Fitting a minibinder to a DUF1642 protein

A tryptophan sits in a short loop of the target, flanked by a leucine and an arginine. That loop and the neighboring helices form the binding site on this DUF1642 domain-containing protein from Lactobacillaceae, and its partner here is a helical minibinder of 94 residues. All the structures and outcomes below are computed, from predicted complexes judged at their interface, and none is measured.

The target sequence: MIKIYRKTATIKAEQFDGSDEMVNRYGLIDCGGHIVDDLHVDNMCFIPTLEGRMKINRHDWIATGIKGEHWAISDDVFKKTYAELPVIPENVAYIIKQAKKGDYKLGWVFNATYLGLWRVSVGNWIRTHADTVARAWLDGYVVEEDK

The starting binder: DFIKALAEKLEKRLSGGVDEELKRVVKKKLREIAEGAKTKEEVAEGLDKLVRILKEFKKTHKVSKSQEQRIEAFIMVLDMIIDDPDFFLKLFID

Predicted complex (target, then binder):
């Protein structure tokens, strides 16, 4: 029976700008004058992978998996299939962390919020960003820098 | 001083939908903690006793669904404070 699945692992990704800095940092190879159908293609490099090398063009994305592996994703595909993790305040992140540590469900965080159990600024943020809190709870998050 | 602020906020949040007997017992326990606890461990111990009081009250009394939800949310917040006593400073005092 066919069932529908969504990937749960996060990736890090950086858009390839064609610079020598990124070529060196990611170990890209064969970054020169490629000919495709008698045309010189200047924006092409290759990512070495365990299964061979993978083509990457300027403005494609270099993905990094949890094991440190790299691969290329075209800009069009990346924008259709990936979104940044939500960025949330430190206090909200702390609530999520502590609620999960105590084996509470997300609904109880909202119960506490609507009962006014957090300080006013925290409660207001959660109420006005409830979808962001839910995404952070389910998918992970990045804590907002103070500056 | 922050223990007194904790007691006042917790009492205020609990008082809006629960039995007067429960309010009185909670207020007494929070005051005992505020006047007697000198360490984070003593605060956590006192709050753990308060959690037990809340659980027993829920078990031994007929409470509305609204009251039950309020008590359980309160227990969740207390459990968080017990696990990390500094949690109160980050999330309760404006």

The tryptophan is the target's W118. At the start, the binder's fourth helix lays M76, V77 and M80 against it, while the fifth helix covers the target's Y94 and I95 and the first reaches its G116 and L117. Each step makes one or more swaps in the binder and is compared with the working design, the best so far.

The first step, F92->V in the fifth helix, is predicted to improve binding. The phenylalanine rests on the target's L117, whereas valine only grazes L117, W118 and R119. The binder's R13 loses its hydrogen bond to the G116 backbone, but its K9 now lies against L117 and bonds to the backbone of G116 and L117. The smaller side chain may leave room for the lysine to reach the loop. V92 joins the working design.

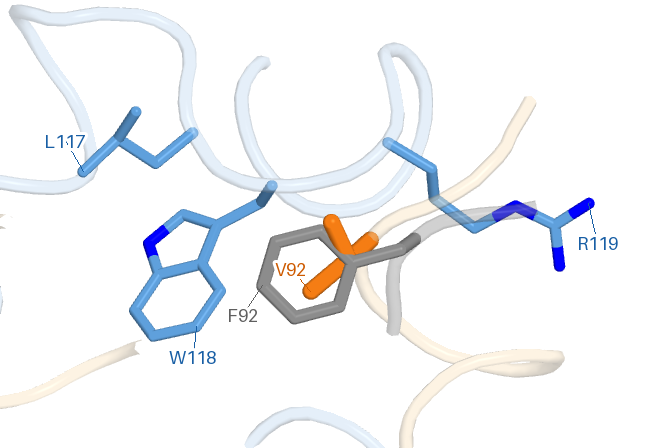
F92->V beside the target's L117, W118 and R119, with the old side chain in gray, the new one in orange and target residues in blue. Dashes in these pictures mark polar contacts in a single prediction; the discussion ignores those that don't recur across predictions.

Pairing E72->D with V92->I makes no real difference in silico. The shorter acid in the fourth helix still meets the target's W108, and isoleucine brushes the loop as lightly as valine does. The binder's F88 picks up a contact with W118, but neither swap is kept.

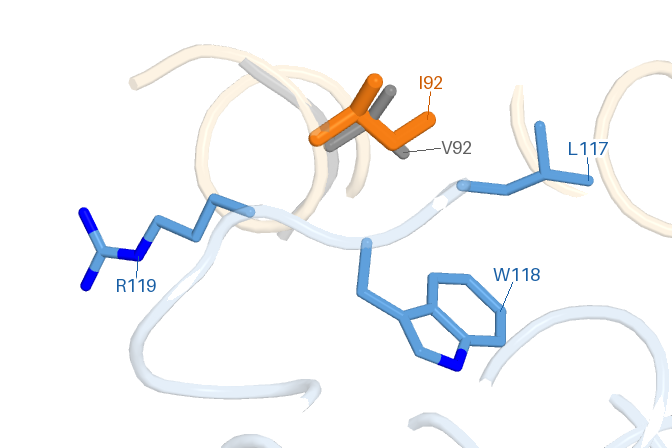
V92->I near the target's L117, W118 and R119.

With G16->A and F87->Y, the binder outperforms the working design in silico. Position 16, in a binder loop, makes no lasting contact with the target either way. In the fifth helix, tyrosine keeps the phenylalanine's contact with the target's Y94 and adds packing and a hydrogen bond with its E90, while the binder's K9 loses its bond to L117. A hydroxyl meeting a carboxylate is a plausible source of the gain, though alanine could also help by stiffening the loop. Both swaps carry forward.

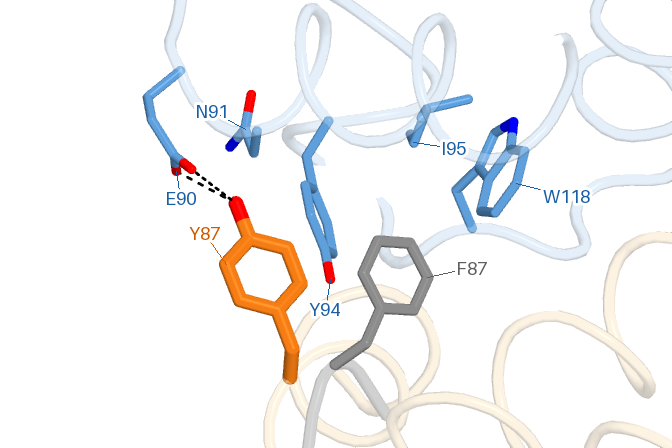
F87->Y among the target's E90, N91, Y94, I95 and W118.

Next come E35->K, E72->M, A73->S and K90->N, a set the calculation favors. Position 35, in the second helix, has no steady partner on the target, and position 90 keeps its backbone hydrogen bond to the target's R119. The visible changes center on the fourth helix. Methionine 72 spans the target's Y104 and W108, a natural setting for a flexible, nonpolar chain, where glutamate meets only W108. Serine 73 keeps alanine's fit against the target's N111 and A112 and adds hydrogen bonds to N111 and the W108 backbone. The binder's K9 also regains its bond to L117. The credit cannot be divided, and all four swaps enter the working design.

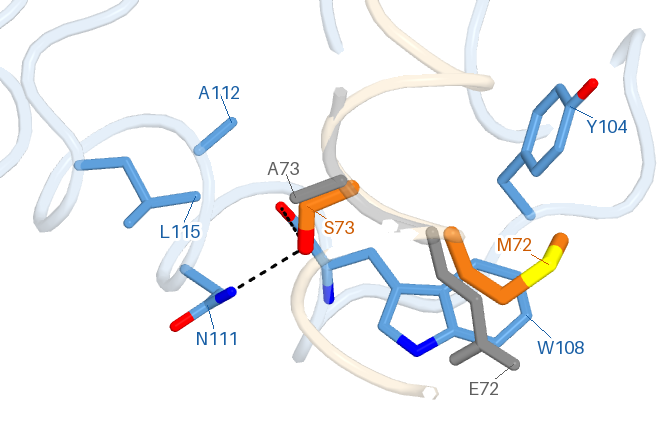
A73->S and E72->M with the target's Y104, W108, N111, A112 and L115.

R70->T leaves predicted binding about where it is. In the fourth helix, arginine leans on the target's L115, while the shorter threonine only skims L115 and N111. That packing seems to count for little, and R70 stays.

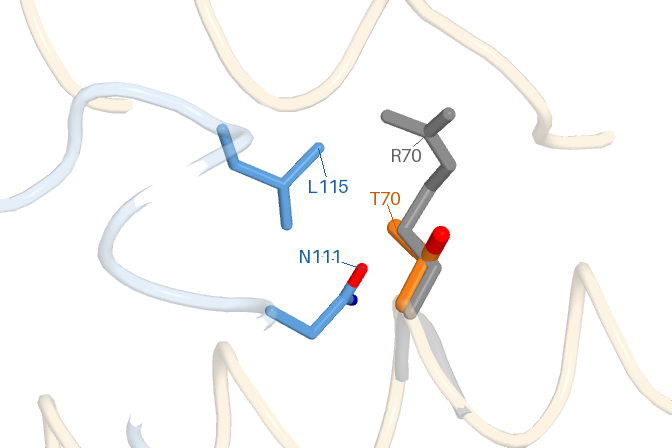
R70->T next to the target's N111 and L115.

The calculation disfavors L91->F. This fifth-helix leucine nestles against the target's N91 and I95 and forms a backbone-to-backbone hydrogen bond with R119. Phenylalanine gives those up for a backbone bond to N91. Some contacts appear elsewhere, including the binder's R13 with G116 and its M76 with W118, but K9 lets go of G116 and L117. The ring is probably too bulky for this spot and shifts the binder. Leucine is retained.

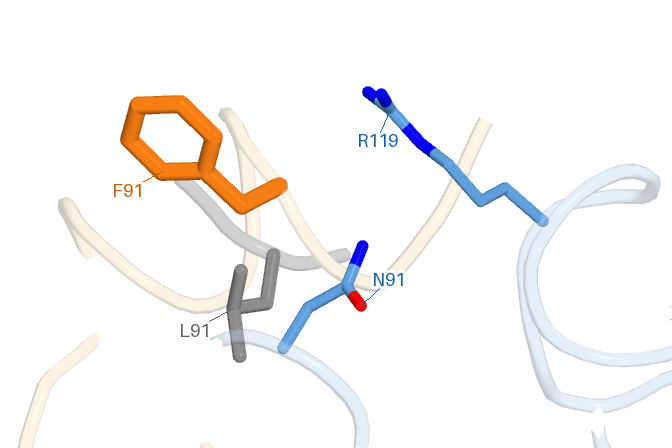
L91->F by the target's N91 and R119, with the old binder laid onto the new pose.

Together, R70->Y and F88->V come out about level with the working design in silico. Tyrosine rests on the target's L115 as arginine does. In the fifth helix, F88 covers the target's Y94, I95 and Q98, while valine reaches only Y94. The binder's D83 and D84 lose polar links to Q98, K101 and Y94, but its L91 gains Y94 and its V92 forms a backbone bond with R119. These changes may offset each other, and the pair is set aside.

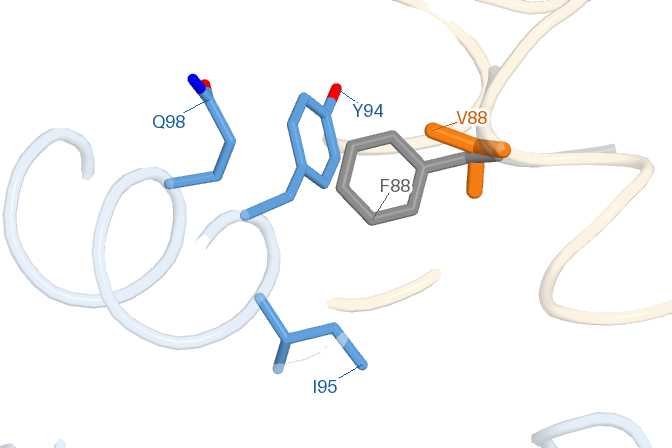
F88->V facing the target's Y94, I95 and Q98.

On its own, R70->F is neutral in the calculation. The ring takes over arginine's contact with the target's L115, so a positive charge appears unnecessary here. The working design is unchanged.

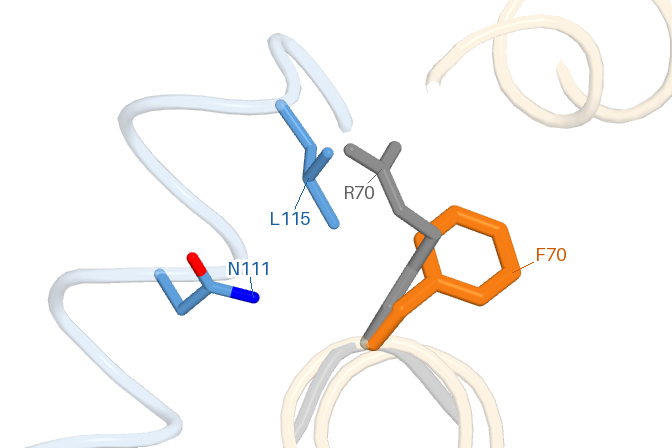
R70->F alongside the target's N111 and L115.

I75->V with F88->I is predicted to bind about as well as the working design. Either residue at 75, in the fourth helix, hardly meets the target's Y104. Isoleucine 88 holds Y94 but loses the ring's reach to I95 and Q98. Again the binder's D83 drops its bond to Q98 and its V92 gains a backbone bond to R119. A branched nonpolar residue seems adequate at 88, but neither swap is adopted.

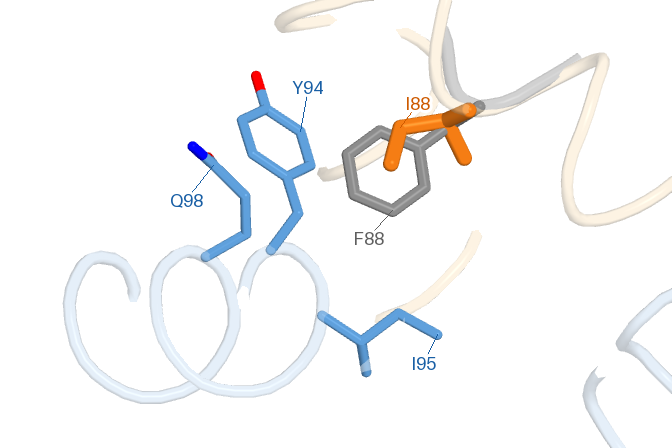
F88->I with the target's Y94, I95 and Q98.

The combination of S73->K and M80->A is predicted to impair binding severely. The variant cannot be placed on the target with confidence, so only the old contacts offer clues. Serine 73 fits closely against the target's W108, N111 and A112, where a long lysine may not fit. Methionine 80 fills the space among the target's I95, Q98, A99 and W118, which alanine would leave largely empty. Either swap or both could be responsible, and both are dropped.

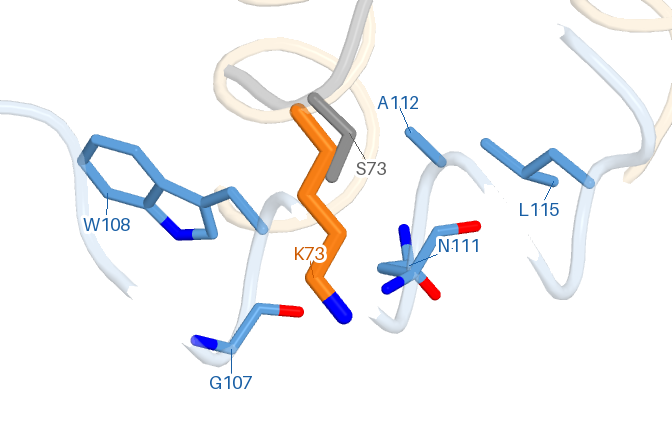
S73->K near the target's G107, W108, N111, A112 and L115, with the variant laid onto the earlier design's pose.

Swapping L10->F and I93->M has little effect in silico. In the first helix, phenylalanine settles on the target's L117, which leucine only brushes. Position 93, in the binder's tail, stays at the fringe of R119. The binder's L91 also reaches the target's V122, yet the extra packing brings no clear benefit and the swaps are not kept.

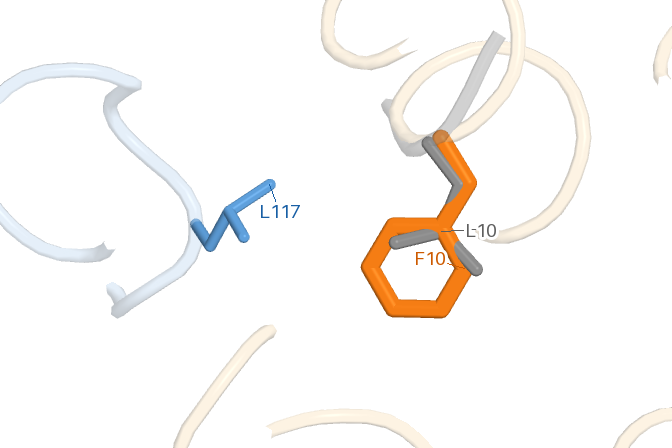
L10->F beside the target's L117.

L91->I is neither favored nor disfavored by the calculation. Isoleucine loses the target's N91 but preserves the I95 contact and the R119 backbone bond, while the binder's M76 gains W118 and its V92 bonds to R119. Unlike phenylalanine, it leaves K9's contacts intact, which suggests that this position suits a leucine-sized aliphatic chain. L91 remains.

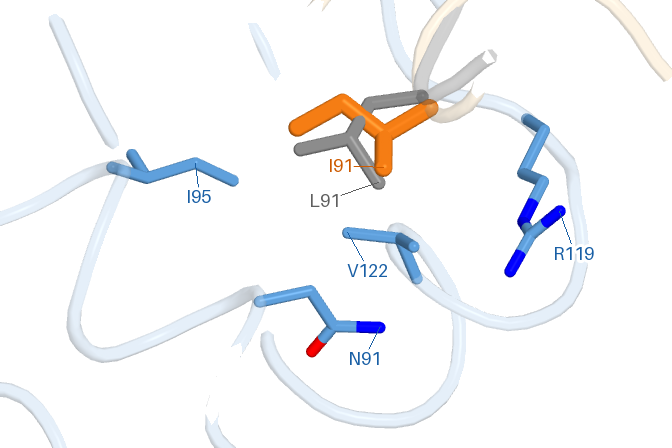
L91->I among the target's N91, I95, R119 and V122.

Predicted binding also holds roughly steady with D79->S. Serine keeps this fourth-helix position's hydrogen bond to the target's Y104, though not the aspartate's packing. Nearby, the binder's D83 loses its bond to Q98 and its salt bridge with K101, so these links look dispensable. The working design keeps D79.

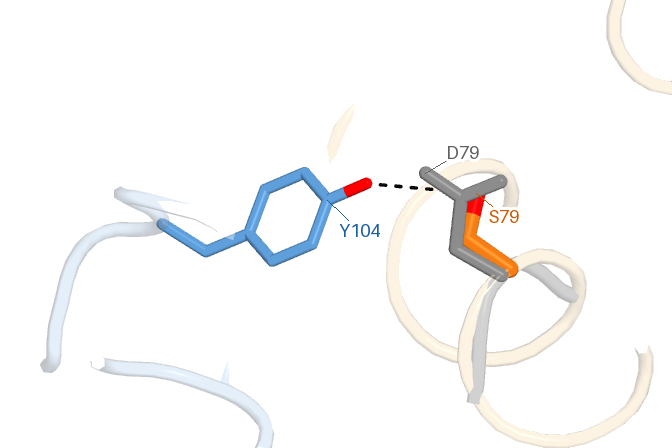
D79->S next to the target's Y104.

A binder carrying D84->L and V92->W underperforms in silico by a wide margin. Aspartate 84, in the loop before the fifth helix, hydrogen-bonds to the target's Y94, whereas leucine contacts W108 instead. Tryptophan 92 presses on the target's G116 and L117 and bonds to R119 through its backbone, while the binder's K9 loses L117 and its S73 stops packing on N111. Crowding at the loop would fit the earlier gain from removing F92, but the two swaps cannot be separated. Neither is kept.

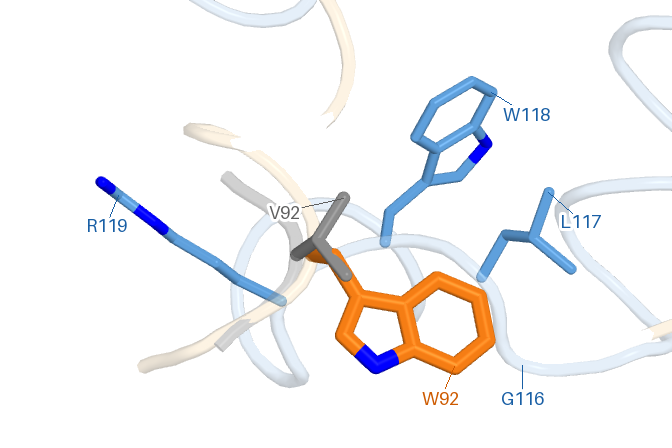
V92->W against the target's G116, L117, W118 and R119.

Making F74->Y, I75->L, F88->A and I93->T at once is disfavored by the calculation. In the fourth helix, tyrosine 74 adds the target's L115 to its L117 contact, and leucine 75 moves closer to Y104. Threonine 93 stays marginal to R119. Alanine 88, however, scarcely reaches the target's Y94 and leaves I95 and Q98. The binder's M76 and L91 gain packing, but K9 loses its bonds to G116 and L117, and D83 its bond to Q98. The lost bulk at 88 and the looser hold on the loop are reasonable suspects, though no swap is isolated. The set is discarded.

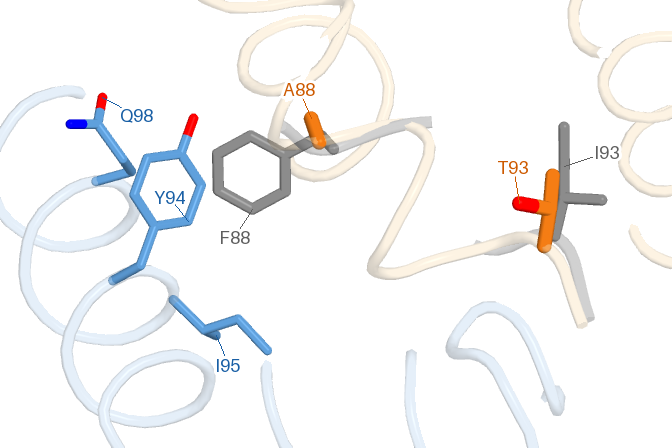
F88->A and I93->T, shown with the target's Y94, I95 and Q98.

The best design overall carries G16->A, E35->K, E72->M, A73->S, F87->Y, K90->N and F92->V. It far outperforms the starting binder in silico, and its interface is predicted with confidence.

Its sequence: DFIKALAEKLEKRLSAGVDEELKRVVKKKLREIAKGAKTKEEVAEGLDKLVRILKEFKKTHKVSKSQEQRIMSFIMVLDMIIDDPDYFLNLVID

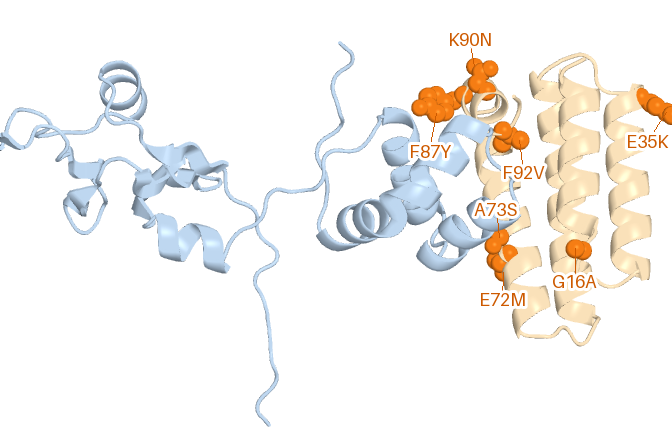
The final complex, with the target in pale blue, the binder in pale orange and side chains that differ from the start as orange spheres.

For this target, the predictions favor a nonpolar core with well-placed hydrogen bonds around it. In the binder, M72 and M76 cover the target's Y104 and W108, while V77 and M80 meet its W118. A small hydroxyl-bearing residue at binder position 73 suits the target's N111, and tyrosine at 87 suits its E90, although both arrive with other swaps. The backbone of the target's G116 to R119 loop offers partners for the binder's K9 and its main chain around 90 and 91.

The favored side chains are leucine or isoleucine at binder position 91, a modest branched one at 92, and probably something at least as large as valine at 88. Position 70 is permissive, and serine can stand in for aspartate at 79. The predictions argue against aromatic rings at 91 or 92, against pairing a long residue at 73 with a small one at 80, and, more tentatively, against changes that pull K9 off the loop.